Engineer: We start from a nanobody posed against thioredoxin, a small redox protein, here from Ruminiclostridium sufflavum. Both chains are numbered sequentially.
Target sequence: MPVRITENNFKQEILQSRIPVLVEFFTDGCVTCKKFSPLLAEIEEEFKGRVRVYKINANINEKLVAEYTILSAPSLLFFSSGKEIERKTGIYAKEQIAETLNKILEESK
Starting nanobody: QVQLVESGGGLVQPGRSLRLSCAASGYTGTIIYMAWYRQAPGKQRELVASILVSGRPYYADSVKGRFTISRDNGKNTVYLQMNSLKPEDTAVYYCNVLDGQYWGQGTQVTVSS

Backbone model:
Amino acid sequence: MPVRITENNFKQEILQSRIPVLVEFFTDGCVTCKKFSPLLAEIEEEFKGRVRVYKINANINEKLVAEYTILSAPSLLFFSSGKEIERKTGIYAKEQIAETLNKILEESK
Amino acid sequence: QVQLVESGGGLVQPGRSLRLSCAASGYTGTIIYMAWYRQAPGKQRELVASILVSGRPYYADSVKGRFTISRDNGKNTVYLQMNSLKPEDTAVYYCNVLDGQYWGQGTQVTVSS
């Protein structure tokens, strides 16, 4: 299961990461987010060692929600070299997420 | 596609209360930011109150202490409890999600003797 991070460690874990990072913004009580969670865990295992996968609770991380203009949950943000390079809002298939991660990994070489 | 439906407006005497609600449908996740705006005849639409998914509210100065915004995150529904209504509160009230693309049709609130 992806680890939850907050405003307190966002810079260290995401912006200063030497490998790409996938981040899900979720909310408490989001049924869609809960259904999505197993898929995100599969992605984390598939890309173990090559991509870091984290979750951020939008209910308690208001500065990040504002900074990144998170309008809805779930939202997936893709980071490489300390920059957000893509985002996906709503529901995506595992294959679509994996395709995006593989493209990011190829371009970071 | 998101659809917003406001309800709860009406005609009331000064000093009375109304409760507005707005349900967002056609969205399968949770909307992070929801707001109420109003537009009185001959005036520009103005922000009344807004609320984050955390429950943190914002209020325009003209309604602080009289209006309370709240939300049900599971239903993507926002509410506006309007107490101590004044004739100056007469307007069409609209709900909005923050991206500005989705507005309801509005609900009329009239405060008059």
């Amino acid at each position: 299961m992806p680890v939850r991070i907050t405003e307190n460690n966002f810079k260290q874990e995401i912006l200063q990461s030497r490998i790409p990072v996938l981040v899900e913004f979720f909310t408490d009580g989001c049924v869609t987010c809960k259904k999505f969670s197993p898929l995100l865990a599969e992605i984390e295992e598939e890309f173990k060692g090559r991509v870091r996968v984290y979750k951020i609770n939008a209910n308690i991380n208001e500065k990040l929600v504002a900074e990144y203009t998170i309008l809805s949950a779930p939202s997936l943000l893709f980071f490489s070299s300390g920059k957000e390079i893509e985002r996906k809002t709503g529901i995506y298939a595992k294959e679509q997420i994996a395709e995006t991660l593989n493209k990011i990994l190829e371009e970071s070489k | 596609q998101v659809q917003l439906v406001e309800s709860g407006g009406g005609l009331v005497q000064p000093g009375r209360s109304l409760r507005l609600s707005c349900a967002a449908s056609g969205y399968t996740g949770t909307i992070i930011y929801m707001a109420w705006y109003r537009q009185a005849p001959g005036k520009q639409r103005e922000l009344v109150a807004s609320i984050l998914v955390s429950g943190r509210p914002y209020y325009a100065d003209s309604v602080k202490g009289r209006f309370t915004i709240s939300r049900d995150n599971g239903k993507n529904t926002v509410y506006l409890q309007m107490n101590s209504l004044k004739p100056e509160d007469t307007a069409v009230y609209y709900c909005n999600v923050l991206d500005g693309q989705y507005w309801g049709q509005g609900t009329q609130v009239t405060v008059s003797s």
How does it sit?

Analyst: All three binder loops take part. In CDR1, Tyr27 hydrogen-bonds to and packs against target Ser72, Thr30 does the same with target Thr27, and Ile32 lies over target Ile70, Leu71 and Ser72. The backbones of Thr30 and Ile32 also pair with those of target Ala73 and Leu71. In CDR2, Leu52 and Arg56 meet target Glu62, Arg56 through a salt bridge, while Val53 packs on target Thr27, Ala58 and Asn59. In CDR3, Leu98 and Asp99 rest on target Leu71. Everything here, structures and outcomes alike, is computed by a structural model: plausible, but not confirmed by measurement.

Engineer: Take CDR3 first. Leu98 lies on target Leu71. What does L98W do?

Analyst: Predicted binding is unchanged, so Leu98 stays. Trp98 packs on the same target Leu71 that Leu98 did. Both side chains are hydrophobic, which probably explains why one substitutes for the other without gain.

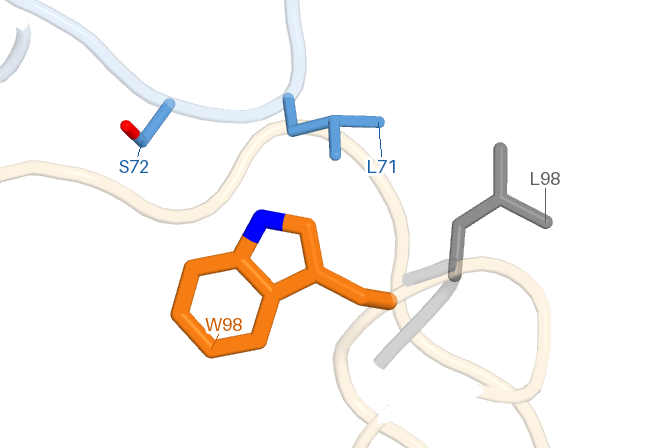
L98W beside target Leu71 and Ser72, with the old side chain in gray, the new one in orange and the target's residues in blue. Only one of the repeated predictions is pictured each time, with dashes for its possible hydrogen bonds; the description keeps to bonds found in a majority of the models.

Engineer: Next, T30I/L98G. One swap replaces a polar CDR1 residue that touches target Thr27; the other removes the side chain over target Leu71.

Analyst: Predicted binding is greatly reduced, and neither swap is kept. The model no longer places the binder reliably, so there are no new contacts to read. Glycine cannot supply leucine's hydrophobic surface, and isoleucine cannot make threonine's side-chain hydrogen bond. Either loss may contribute, but the pair doesn't separate them.

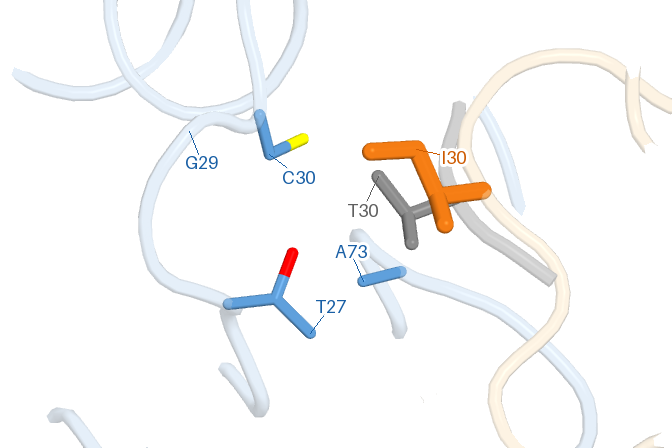
T30I near target Thr27, Gly29, Cys30 and Ala73.

Engineer: Staying in CDR1, consider Y27H/I32P. Tyr27 meets target Ser72, and Ile32 covers target Ile70, Leu71 and Ser72.

Analyst: This variant also has greatly reduced predicted binding, so the working design is still the starting one. Its pose is unreliable. Proline has no backbone NH to offer and is a poor fit for a position whose backbone pairs with target Leu71, which is a likely problem. The share due to Y27H remains unknown.

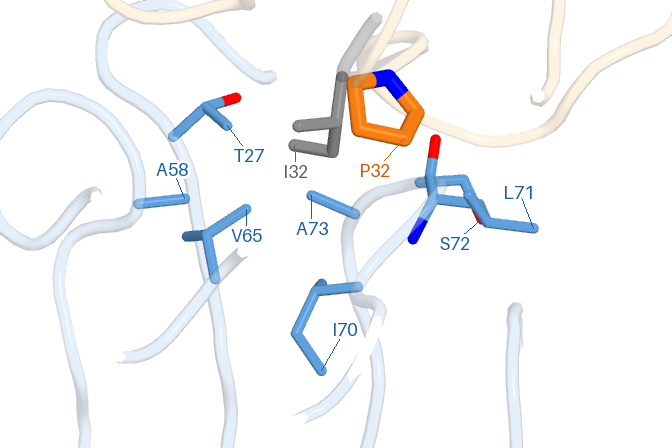
I32P, with the variant laid onto the earlier design's pose, near target residues including Ile70, Leu71 and Ser72.

Engineer: Now R56N/D99W. Arg56 in CDR2 holds the salt bridge to target Glu62, and Asp99 in CDR3 sits on target Leu71.

Analyst: Predicted binding falls steeply, and both original residues stay. Again the model finds no dependable arrangement. Asparagine is uncharged, so it cannot keep the salt bridge to Glu62, a plausible part of the loss. The effect of Trp99 cannot be separated from it.

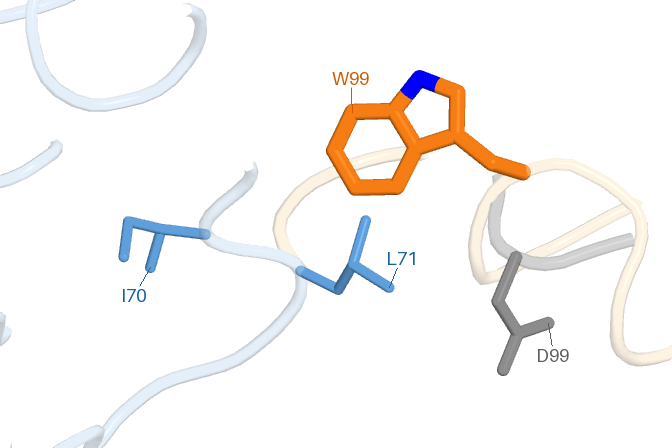
D99W, with the variant laid onto the earlier design's pose, near target Ile70 and Leu71.

Engineer: What about L52M/R56Q? Both CDR2 residues contact target Glu62.

Analyst: Predicted binding is reduced, though less severely, and the working design stands. Met52 shifts its packing from Glu62 to target Val65, while Gln56 only grazes Glu62. Glutamine is polar but neutral, so the lost charge pairing probably matters; the two swaps were not tested apart.

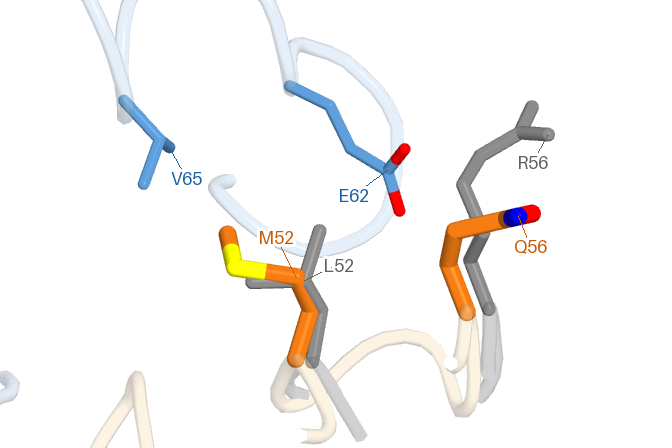
L52M/R56Q with target Glu62 and Val65.

Engineer: Then Y27N/L98R, which puts a smaller polar residue opposite target Ser72 and a positive charge over target Leu71.

Analyst: Predicted binding is greatly reduced, and neither swap carries forward. No trustworthy pose emerges. A charged arginine is an awkward replacement for leucine on a hydrophobic target residue, which may be part of the trouble, but Y27N could contribute too.

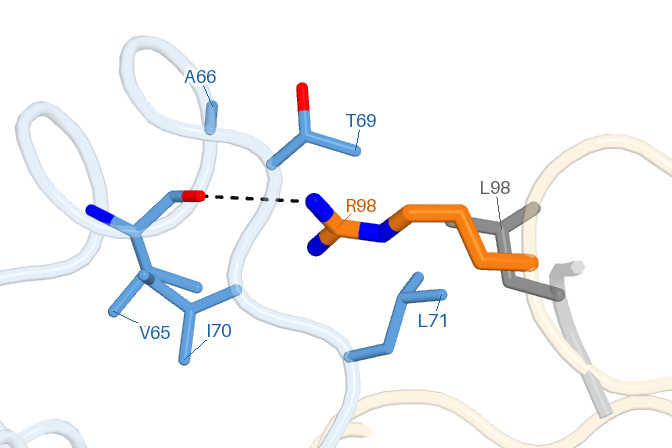
L98R near target Val65, Ala66, Thr69, Ile70 and Leu71.

Engineer: Let's look at Tyr27 alone, then. Y27T keeps a hydroxyl but drops the ring.

Analyst: Predicted binding is reduced, so Tyr27 remains. Thr27 holds no lasting contact with the target, where Tyr27 had both packed on and hydrogen-bonded to Ser72. Nearby, binder Thr30 loses its contacts with target Thr27, and Val53 its packing on Asn59. The likely reason is size: threonine is much smaller than tyrosine.

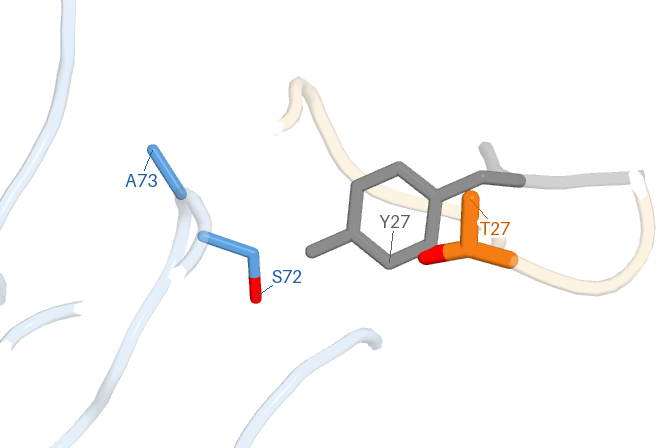
Y27T near target Ser72 and Ala73.

Engineer: Back to CDR2. L52F puts an aromatic ring where leucine packs on target Glu62.

Analyst: Predicted binding is greatly improved, and Phe52 enters the working design. It packs on target Asn59, Glu62 and Val65, where Leu52 had reached only Glu62. Binder Tyr33 also gains a hydrogen bond to Glu62. The variant gives up Tyr27's contacts with Ser72 and Ser54's packing on Asn59, yet still comes out well ahead. Phenylalanine's larger hydrophobic surface probably accounts for much of this.

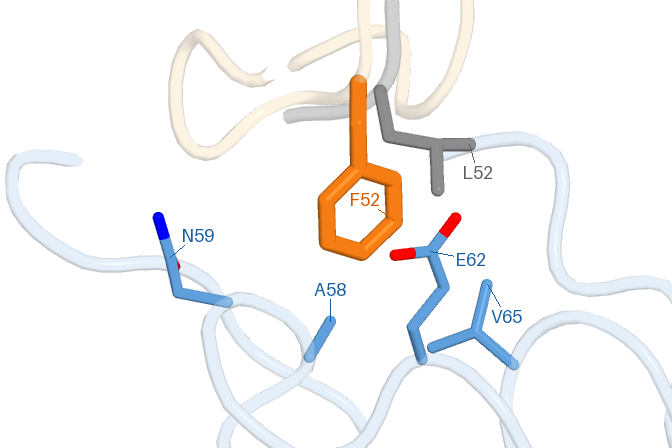
L52F with target Ala58, Asn59, Glu62 and Val65.

Engineer: With Phe52 in place, try T30N/I31L. Thr30 now keeps only its backbone pairing with target Ala73, and Ile31 lightly touches Leu71 and Ser72.

Analyst: Predicted binding is unchanged, and the working design keeps Thr30 and Ile31. Asn30 adds a hydrogen bond to target Thr27 and packing on Thr27 and Cys30, with the backbone pairing intact. Leu31 touches the target as faintly as Ile31 did. The contacts don't explain why the additions bring no benefit.

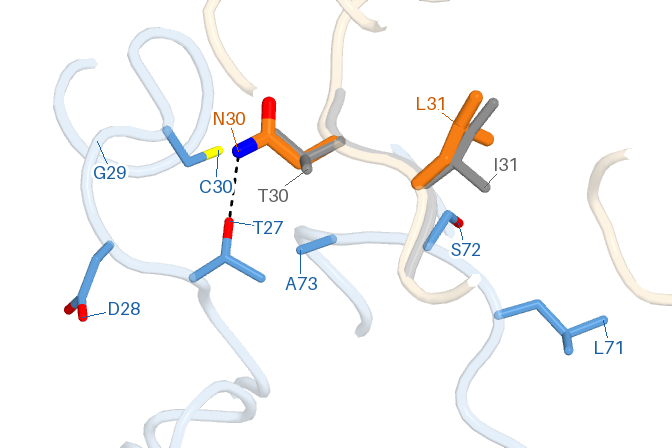
T30N/I31L near target residues including Thr27, Cys30, Leu71 and Ser72.

Engineer: Tyr33, at the end of CDR1, packs on and hydrogen-bonds to target Glu62. What happens with Y33N?

Analyst: Predicted binding is greatly reduced, so Tyr33 stays. Asn33 loses both contacts with Glu62 and only brushes target Leu71. Tyr27 regains its hydrogen bond and packing with Ser72, but that doesn't make up the difference. Asparagine is smaller and lacks an aromatic ring, so it likely cannot cover the same surface.

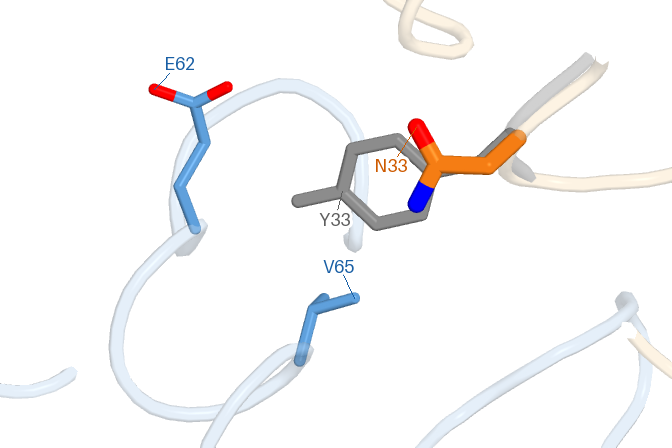
Y33N near target Glu62 and Val65.

Engineer: Next, T30P/S54P, one proline in CDR1 and one in CDR2. Ser54 touches target Asn59 only lightly.

Analyst: Predicted binding drops sharply, and both prolines are left out. The model gives no stable answer for how this variant sits. At position 30, proline lacks the NH of an ordinary backbone and may disturb the pairing with target Ala73. How much S54P adds is unclear.

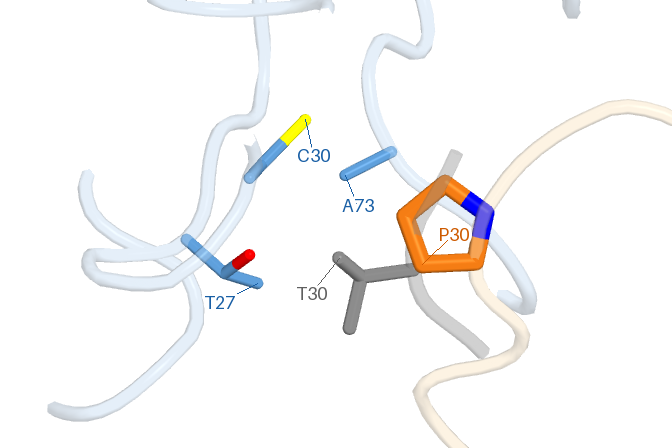
T30P near target Thr27, Cys30 and Ala73.

Engineer: And Y33R/F52S, which replaces both aromatic residues near target Glu62?

Analyst: Predicted binding is reduced, and the working design keeps both aromatics. Arg33 merely skims target Leu71, and Ser52 barely reaches Glu62, where Phe52 had packed on Asn59, Glu62 and Val65. Tyr27 recovers its Ser72 contacts, and Val53's backbone hydrogen-bonds to Asn59. Serine's small, polar side chain probably leaves the hydrophobic part of this patch uncovered. Why the loss is milder than with Y33N alone, the contacts don't say.

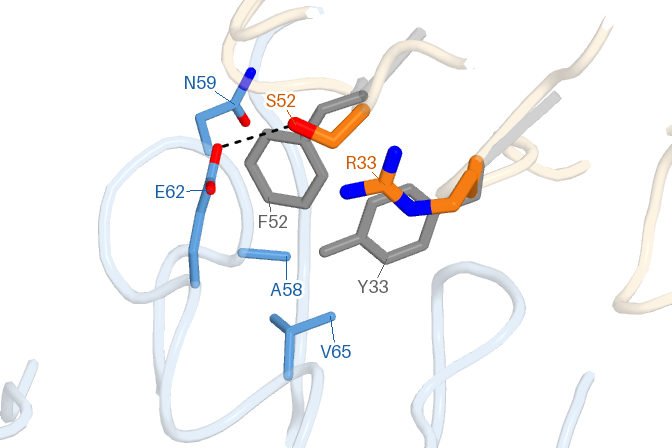
Y33R/F52S with target Ala58, Asn59, Glu62 and Val65.

Engineer: Two CDR1 swaps together now: T30I/I32L. Position 30 lies by target Ala73, and Ile32 covers Ile70, Leu71 and Ser72.

Analyst: Predicted binding is improved, and both swaps join Phe52 in the working design. Ile30 packs on target Cys30 and Leu32 reaches Ala58 and Val65 besides its earlier partners, with both backbone pairings kept. Tyr33 also packs on Val65, and Phe52 on Ala58. The added hydrophobic contact is the likely source of the gain, though the pair doesn't show which swap matters more. T30I appeared earlier in a failed pair, so its effect may depend on its company.

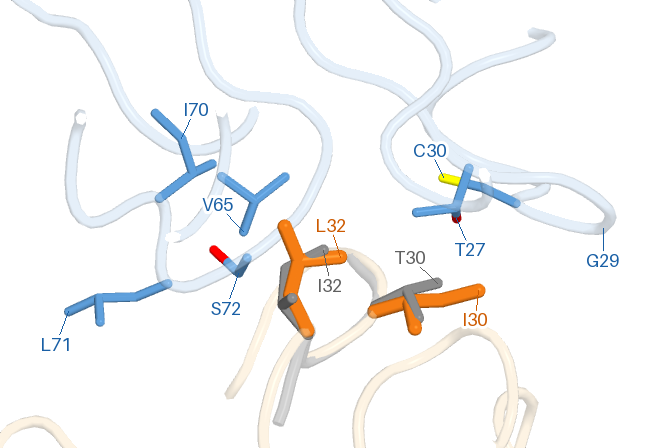
T30I/I32L with target residues including Cys30, Val65, Ile70, Leu71 and Ser72.

Engineer: How about P57T/D99Y? Pro57 in CDR2 has no steady target contact, and Asp99 packs on target Leu71.

Analyst: Predicted binding is unchanged, so Pro57 and Asp99 stay. Thr57 is as detached as Pro57 was. Tyr99 keeps Leu71 and adds packing on target Thr69, but the contacts don't show why that brings no gain.

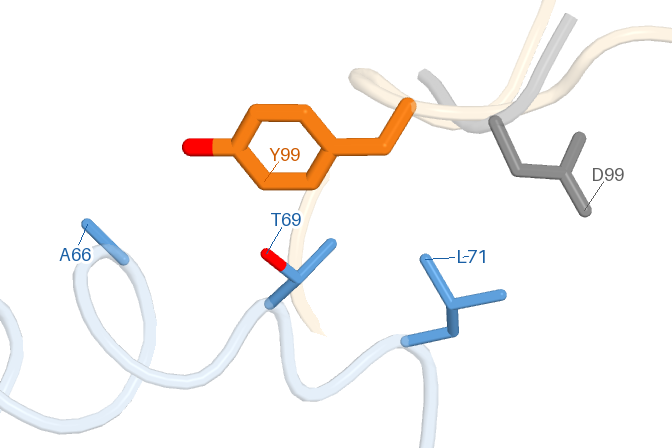
D99Y with target Ala66, Thr69 and Leu71.

Engineer: Then G29D/D99E. Gly29 skims target Thr32, Ala73 and Pro74; D99E keeps the negative charge on a longer side chain.

Analyst: Predicted binding is unchanged, and neither swap is adopted. Asp29 packs on Ala73 and Pro74, and Glu99 stays on Leu71. Tyr27 regains a hydrogen bond to Ser72 and Leu98 packs on Leu71, while Tyr33 loses its packing on Val65. These gains and losses may roughly cancel.

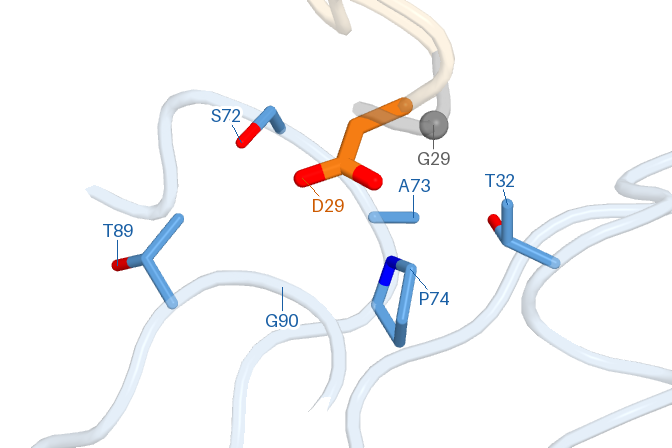
G29D near target residues including Thr32, Ala73 and Pro74.

Engineer: In CDR2, F52Y/V53N adds a hydroxyl to the ring and makes Val53 polar.

Analyst: Predicted binding is greatly reduced, and Phe52 and Val53 remain. Tyr52 hydrogen-bonds to the backbone of target Ala58 and still packs on Glu62 and Val65, but no longer on Ala58 or Asn59. Asn53 hydrogen-bonds to target Thr27 in place of Val53's packing on Thr27 and Asn59. Exchanging hydrophobic packing for polar contacts is probably a poor trade here, though the variant doesn't say which swap costs more.

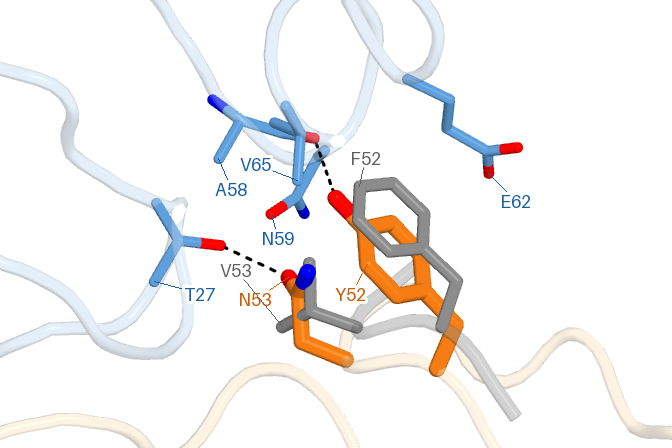
F52Y/V53N with target Thr27, Ala58, Asn59, Glu62 and Val65.

Engineer: Ser54 alone, then: S54Y, a large aromatic in place of a small residue that only grazes target Asn59.

Analyst: Predicted binding is greatly reduced, so Ser54 stays. The model cannot settle where this variant sits. Tyrosine is far bulkier than serine, and a crowded fit is one possible reason.

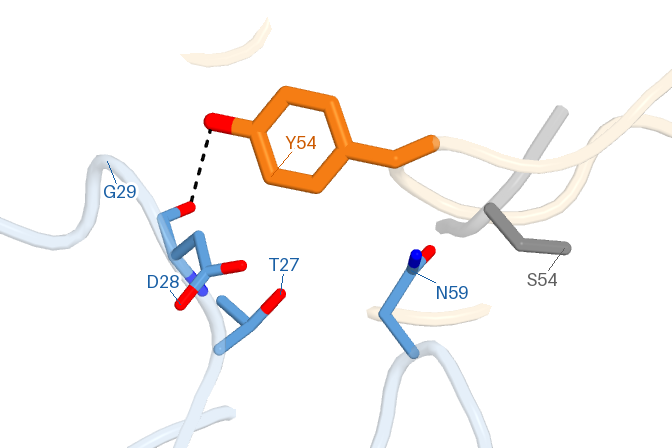
S54Y near target Thr27, Asp28, Gly29 and Asn59.

Engineer: Last, the CDR3 pair L98G/D99Y. In the working design, Leu98 has no steady target contact and Asp99 packs on Leu71.

Analyst: Predicted binding is improved, and both swaps are carried forward. Gly98 only lightly touches target Thr69 and Leu71, while Tyr99 packs on Val65, Ala66 and Thr69. Around them, Val97 and Tyr102 pack on Leu71, and Gln101 hydrogen-bonds to the backbone of Thr69. Leu32 gives up its packing on Leu71, and Tyr33 its contacts with Glu62. Tyr99's broad aromatic surface likely helps. D99Y brought no gain alongside P57T, so Gly98 may matter too, but L98G was never tried alone on this background.

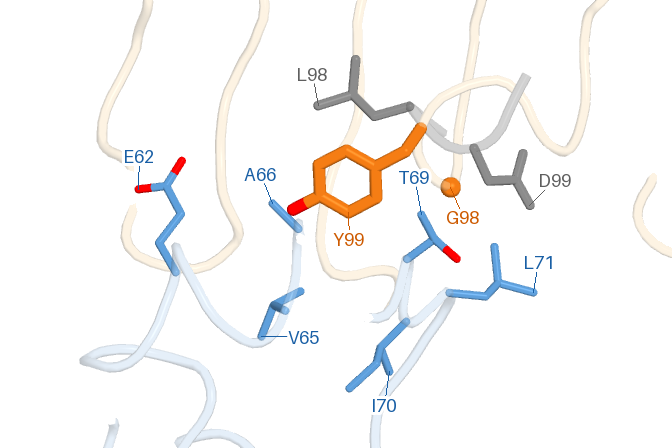
L98G/D99Y, with the old binder laid onto the new pose, near target residues including Val65, Ala66, Thr69 and Leu71.

Engineer: So which design finishes on top?

Analyst: This last one, carrying T30I, I32L, L52F, L98G and D99Y. Its predicted binding is greatly improved over the start, and its modelled interface is confident.
Final nanobody: QVQLVESGGGLVQPGRSLRLSCAASGYTGIILYMAWYRQAPGKQRELVASIFVSGRPYYADSVKGRFTISRDNGKNTVYLQMNSLKPEDTAVYYCNVGYGQYWGQGTQVTVSS

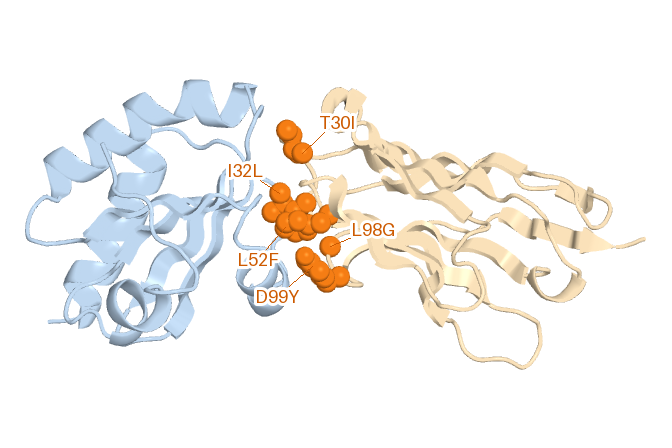
The whole final complex, with the target in pale blue, the binder in pale orange and the side chains that differ from the start as orange spheres.

Engineer: What does this target want from a binder?

Analyst: The predictions favor hydrophobic cover over target Ala58, Val65, Ile70 and Leu71, with a positive charge at its edge. Position 52 is the clearest case: phenylalanine alone gave a large gain, while methionine, serine and tyrosine all sat in weaker variants, each with a second swap. Position 32 favors leucine, and position 30 accepts isoleucine beside it, on shared evidence; proline at either place came with large losses. Val53 is best left hydrophobic, though V53N was tested only with F52Y.

Arg56 should keep its charge for target Glu62, since both neutral replacements were in losing pairs. Position 54 should stay small: tyrosine alone was very costly. Tyr33 is worth keeping, as asparagine alone was too, although its Glu62 contacts are gone from the final pose. Tyr27 also merits caution; threonine alone hurt the starting design, but the final interface no longer leans on it.

In CDR3, glycine at 98 with tyrosine at 99 is favored as a pair, letting Tyr99 cover Val65, Ala66 and Thr69 while Val97, Gln101 and Tyr102 hold Leu71 and Thr69. What to avoid is polar substitution in the hydrophobic center, loss of the charge facing Glu62, and proline where CDR1 pairs with the target's backbone.